How does a small protein grip a surface where greasy side chains sit among polar groups and exposed backbone? Burying hydrocarbon releases water, but every polar group buried along with it gives up hydrogen bonds. Our site lies on a ketopantoate reductase N-terminal domain-containing protein from Actinomycetes, and our binder is a 69-residue miniprotein.

The target sequence, possibly a single domain of that protein: MTESPWSVAVVGPGGVGGLVGALLTRAGHPVVYVARPDTVAALTASGLDVSSVQYGDFHVPAAAVPRLASPVDVCVVAVKATTLGAALDCVPAQVLGDSLLLPLLNGVDHMTVLRRSFPAA

The starting binder: MERRRFVEDGVTFIIEADGDTVRLVRVSKATNREAIRESIRLIMKAQEEGDTLSANLLLQAFIALMASQ

Everything said here about structures and binding comes from computation, not from experiment. Each candidate is made from, and compared with, the parent sequence, meaning the best design so far.

## Candidate 1

What happens with T52S and I63E, both in the binder's second helix? Computed binding goes down, and the binder can no longer be placed reliably. In the parent sequence, T52 rests against target G107 and I63 against target L23. Putting a carboxylate beside that leucine is a plausible cause, though the two mutations cannot be separated.

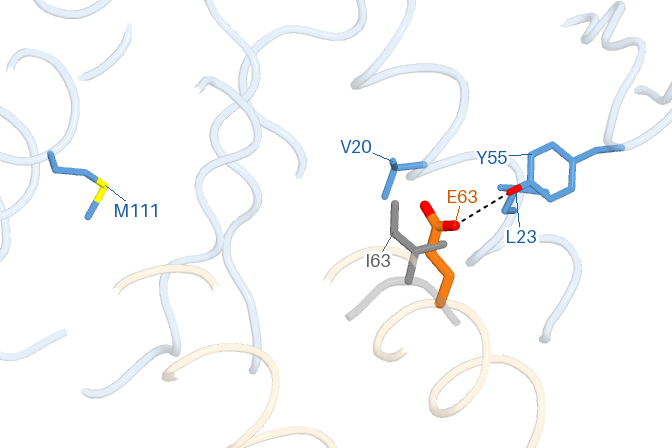
Binder I63E near target V20, L23, Y55 and M111, with the old side chain gray, the new one orange and target residues blue. Throughout, dashed lines are the polar contacts of just the one model drawn; the discussion ignores those that don't recur across predictions.

## Candidate 2

How do two hydrophobic replacements, Q47V and T52L, fare? They are predicted to be neutral and are not kept. On the first helix, Q47 hydrogen-bonds to the backbone of target P103 and L105, whereas valine simply touches target P103 and M111. L52 meets target N106 instead of G107, and binder F62 gains target L24. Added packing may offset the lost hydrogen bonds.

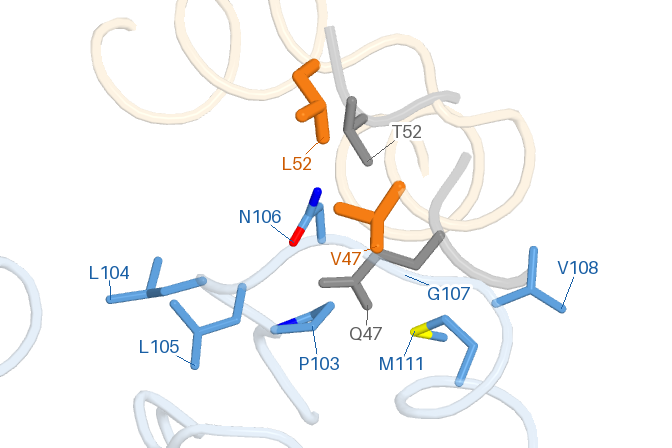
Binder Q47V and T52L beside target P103 through V108 and M111.

## Candidate 3

What about R23K with Q60H? Computed binding goes up, and this becomes the parent sequence. Binder position 23, on the third strand, has no lasting target contact either way. Q60 hydrogen-bonds to target Q54, while histidine both bonds to and lies against target Y55, as a polar aromatic ring can. Binder D20 also gains target V53, and the backbone of binder V22 bonds to target Q54. Histidine looks the likelier contributor.

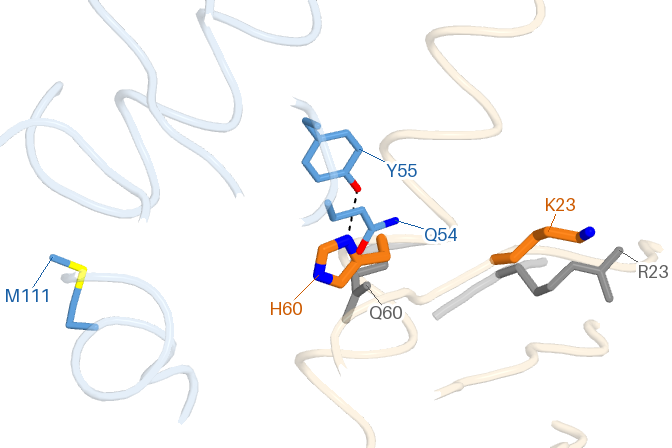
Binder Q60H and R23K, with target Q54, Y55 and M111.

## Candidate 4

Where do I43L and H60M take us? This pair is predicted to be deleterious. Binder L43 keeps target L102 and adds L104. M60 touches target Q54, but the contacts with target Y55 disappear, as does binder V22's backbone bond. The extra hydrophobic contact apparently fails to repay these losses.

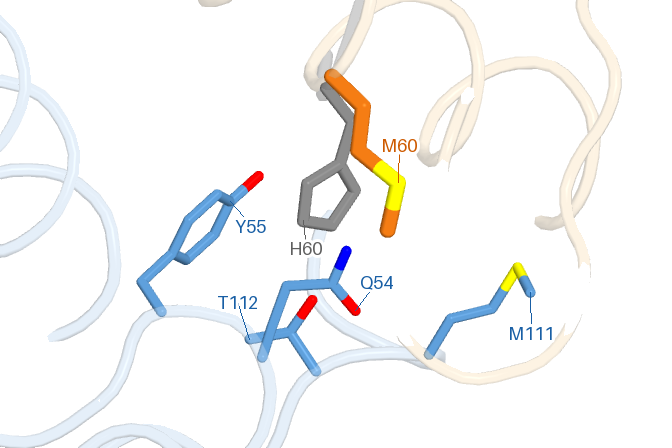
Binder H60M among target Q54, Y55, M111 and T112.

## Candidate 5

And if H60T comes with M66Q? Computed binding goes down sharply, leaving no trustworthy model of the complex. In the parent sequence, M66 nestles against target W6 and L24, with its backbone bonded to target H29. A polar amide probably suits that greasy patch poorly, and threonine has no ring to offer target Y55.

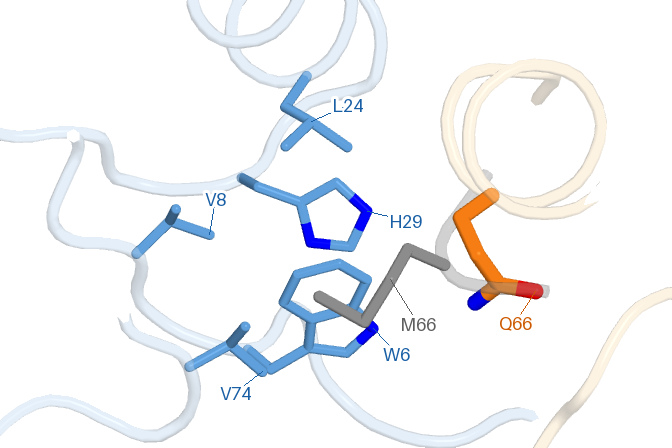
Binder M66Q with target W6, V8, L24, H29 and V74.

## Candidate 6

Do N32D and S54A make a difference? Computed binding holds level, so the parent sequence stays. Binder N32 only grazes target W6, and aspartate only grazes target T2. Binder position 54 makes no consistent contact as serine or alanine, so there seems little to gain or lose.

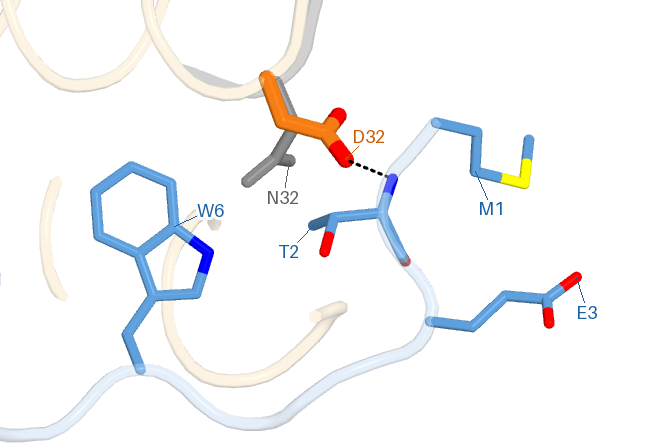
Binder N32D near target M1, T2, E3 and W6.

## Candidate 7

What follows from shifting charge with D20S and A67K? The pair is predicted to be neutral and is left behind. In a binder loop, serine loosens D20's contact with target V53. K67 reaches target A27 but brings its positive charge near target R26, while binder Q69 gains a bond to the backbone of target S4. These gains and costs may cancel.

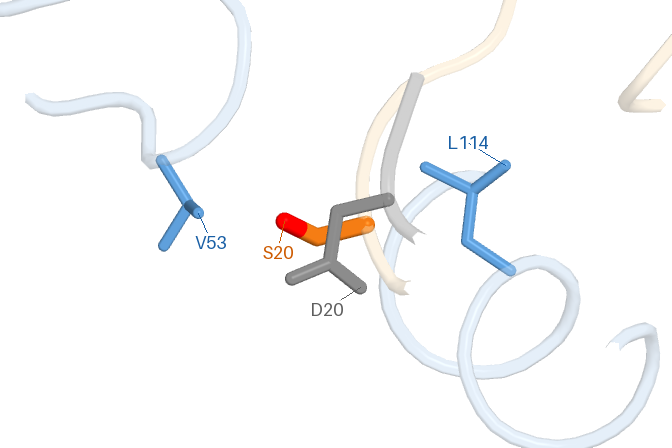
Binder D20S beside target V53 and L114.

## Candidate 8

Does swapping isomers, with I36L and I63L, matter? It does: computed binding goes down. Binder L36 still meets target W6, while L63 moves from target L23 to L24. Binder R33 even gains a bond to the backbone of target D98. Branching may affect the fit, but these contacts do not explain the decline.

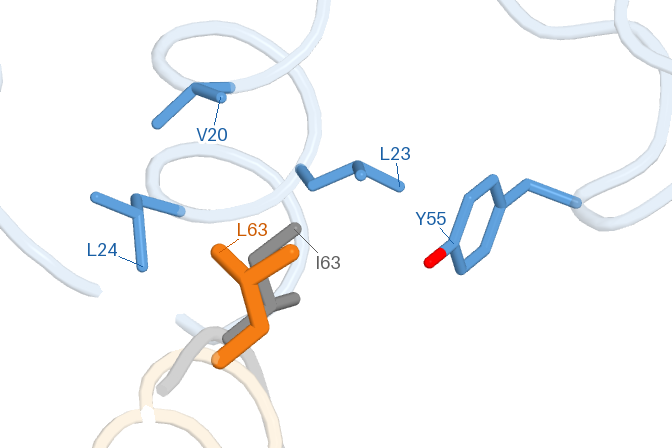
Binder I63L among target V20, L23, L24 and Y55.

## Candidate 9

How does Q47M do alongside the reversion H60Q? Together they are predicted to be deleterious. M47 lies along target P103, L104 and L105 but cannot reproduce glutamine's backbone bonds. Q60 trades target Y55 for Q54, and binder D20 and V22 lose their contacts. Since candidate 2 tolerates losing Q47's bonds, position 60 is the stronger suspect.

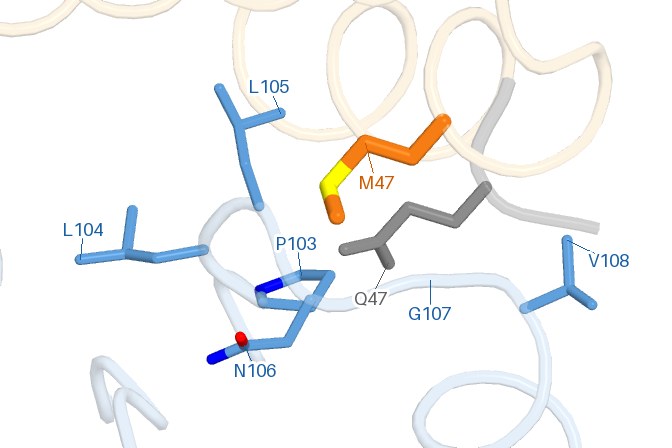
Binder Q47M along target P103 through V108.

## Candidate 10

What if leucine and phenylalanine trade places, through L59F and F62L? Computed binding goes down steeply, with no dependable placement of the binder. In the parent sequence, L59 fits against target V20 and L104, and F62 against target V74 and L102. The composition is unchanged, which suggests that the location of the bulk matters.

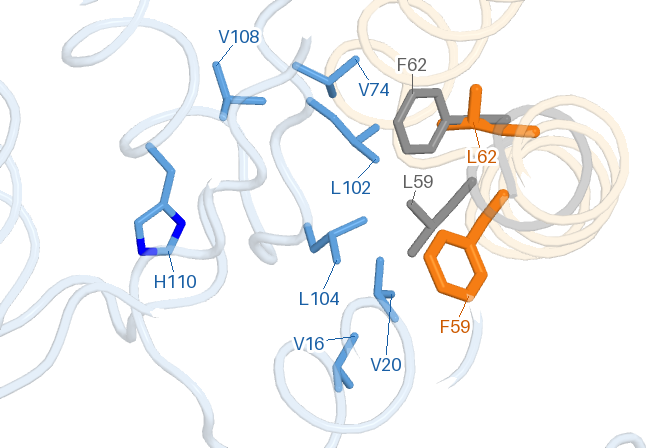
Binder L59F and F62L with target V16, V20, V74, L102 and L104.

## Candidate 11

Now pair F62L with Q69M: what happens? The combination is predicted to be deleterious. The smaller L62 loses target V74 and scarcely reaches target L102. At the binder's tail, M69 keeps target W6 but loses H29, and binder M66 slips off that tryptophan. The milder decline hints that L59F adds to the damage in candidate 10.

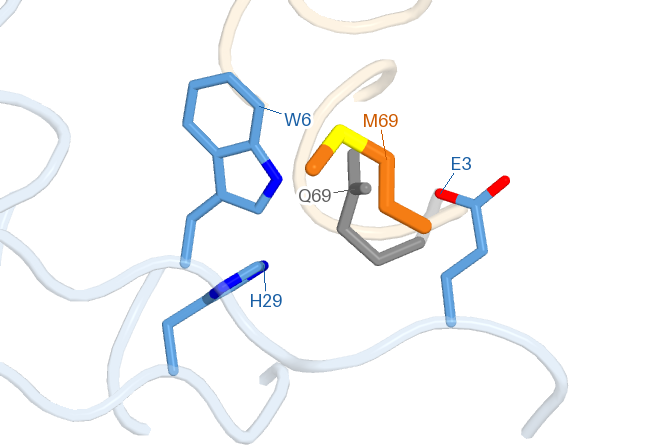
Binder Q69M near target E3, W6 and H29.

## Candidate 12

What do you expect from R33H and L59N? They are predicted to be strongly deleterious. H33 keeps arginine's contact with target W6 and adds a hydrogen bond to it. N59, however, loses target V20 and merely brushes L102 and L104, while binder I40 loses target L102. An amide is probably a poor substitute for leucine among these hydrocarbons.

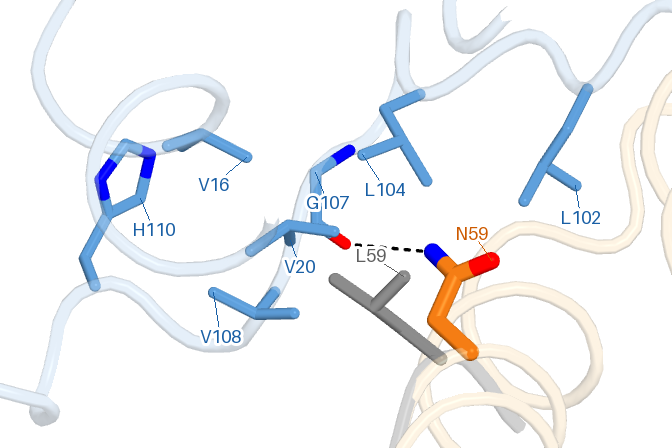
Binder L59N among target V16, V20, L102 and L104.

## Candidate 13

How does the first helix take N32P and M44E? Computed binding goes up substantially, and both mutations enter the parent sequence. Their own contacts do not explain it: P32 still skims target W6, and E44, like methionine, touches target P103. Elsewhere, binder R33 bonds to the backbone of target D98, and binder R33 and I36 gain target L100. Proline might settle the start of the helix, but those same gains also appear in candidate 11, so they cannot be sufficient.

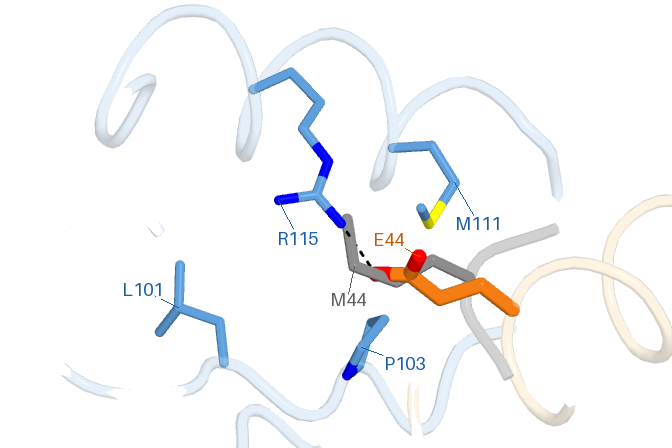
Binder M44E with target L101, P103, M111 and R115.

## Candidate 14

What comes of H60S with A67L? Computed binding goes down. Leucine reaches target L23, where alanine only skirts target A27 and H29. Serine, though, hardly meets target Q54 or Y55, and binder L59 loses target V20. Binder I63 picks up target V20 and Y55, apparently without making up the difference.

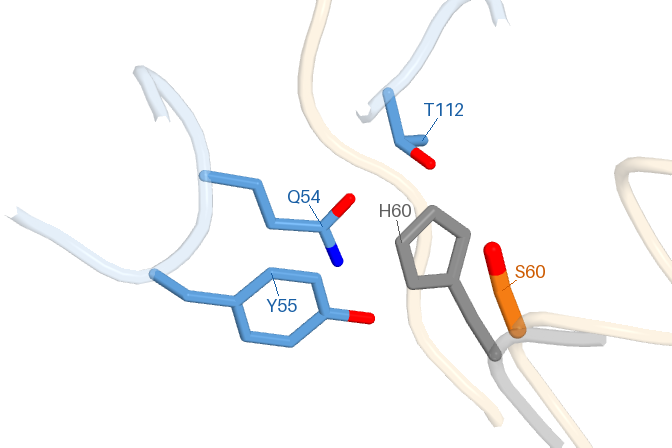
Binder H60S beside target Q54, Y55 and T112.

## Candidate 15

And H60Q with A67S, at the same positions? These are predicted to be strongly deleterious. Glutamine again bonds to target Q54 in place of Y55, and binder D20 loses target V53. S67 stays at the fringe, near target A27. Losing histidine fits the direction of the result, although the contacts leave its size unexplained.

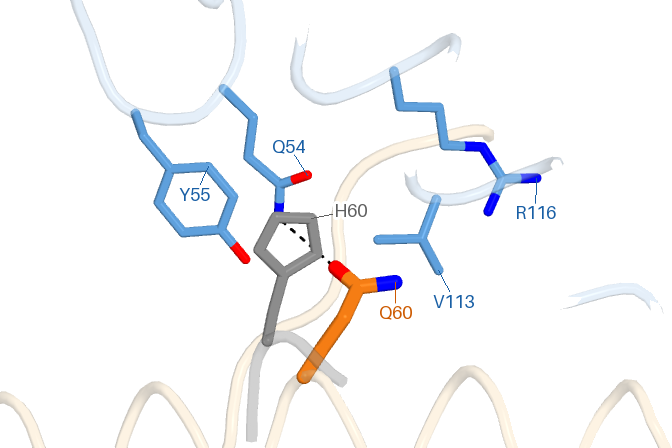
Binder H60Q with target Q54, Y55, V113 and R116.

## Candidate 16

What do F6Y and T21I, both on the binder's strands, bring? They are predicted to be beneficial and are carried forward. Binder position 6 has no steady contact with either ring. T21 only brushes target Q54, whereas isoleucine settles against it. The larger side chain probably helps, since even glutamine offers carbon atoms for packing, but F6Y may also contribute.

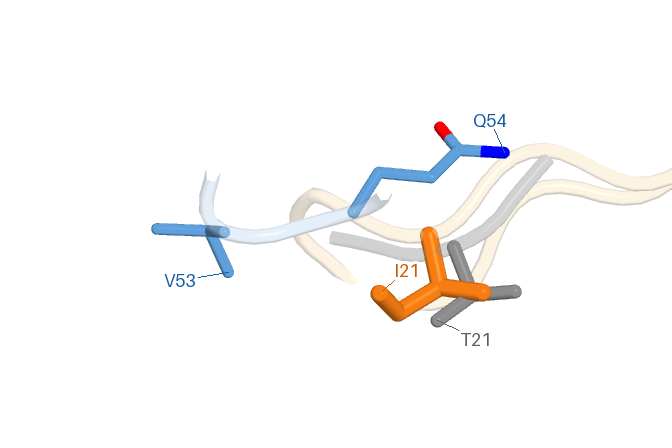
Binder T21I beside target V53 and Q54.

## What does this target want?

Candidate 16 is the best design overall, carrying F6Y, T21I, R23K, N32P, M44E and Q60H, with computed binding far above that of the start.

Its sequence: MERRRYVEDGVTFIIEADGDIVKLVRVSKATPREAIRESIRLIEKAQEEGDTLSANLLLHAFIALMASQ

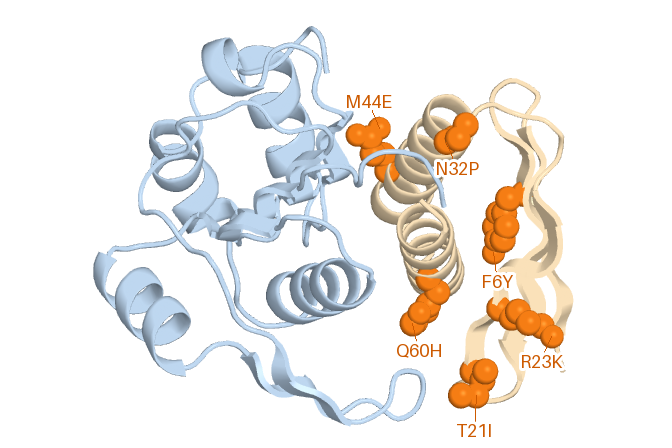
The final complex, with the target pale blue, the binder pale orange and side chains that differ from the start as orange spheres.

The predictions favor a closely fitted hydrophobic center. On the binder's second helix, that means leucine at 59 against target V20 and L104, phenylalanine at 62 against target V74 and L102, isoleucine at 63 against target L23, and methionine at 66 against target W6, L24 and V74. Binder I36, I40 and I43 extend this surface across target W6, L100 and L102.

Around that center, they favor histidine at binder position 60, which bonds to target Q54 and Y55 in the final model, with binder D20, I21 and V22 engaging target V53 and Q54. Binder R33 and Q47 supply hydrogen bonds to target backbone, although Q47 can give way to valine when T52L accompanies it. Binder P32 and E44 are favored as a pair.

The predictions argue against polar or charged residues at binder positions 59, 63 and 66, against reshaping the central hydrophobic side chains, and against replacing H60. Because every candidate carries two mutations, these preferences are inferences, firmest at position 60, where every candidate that removes the histidine lowers computed binding.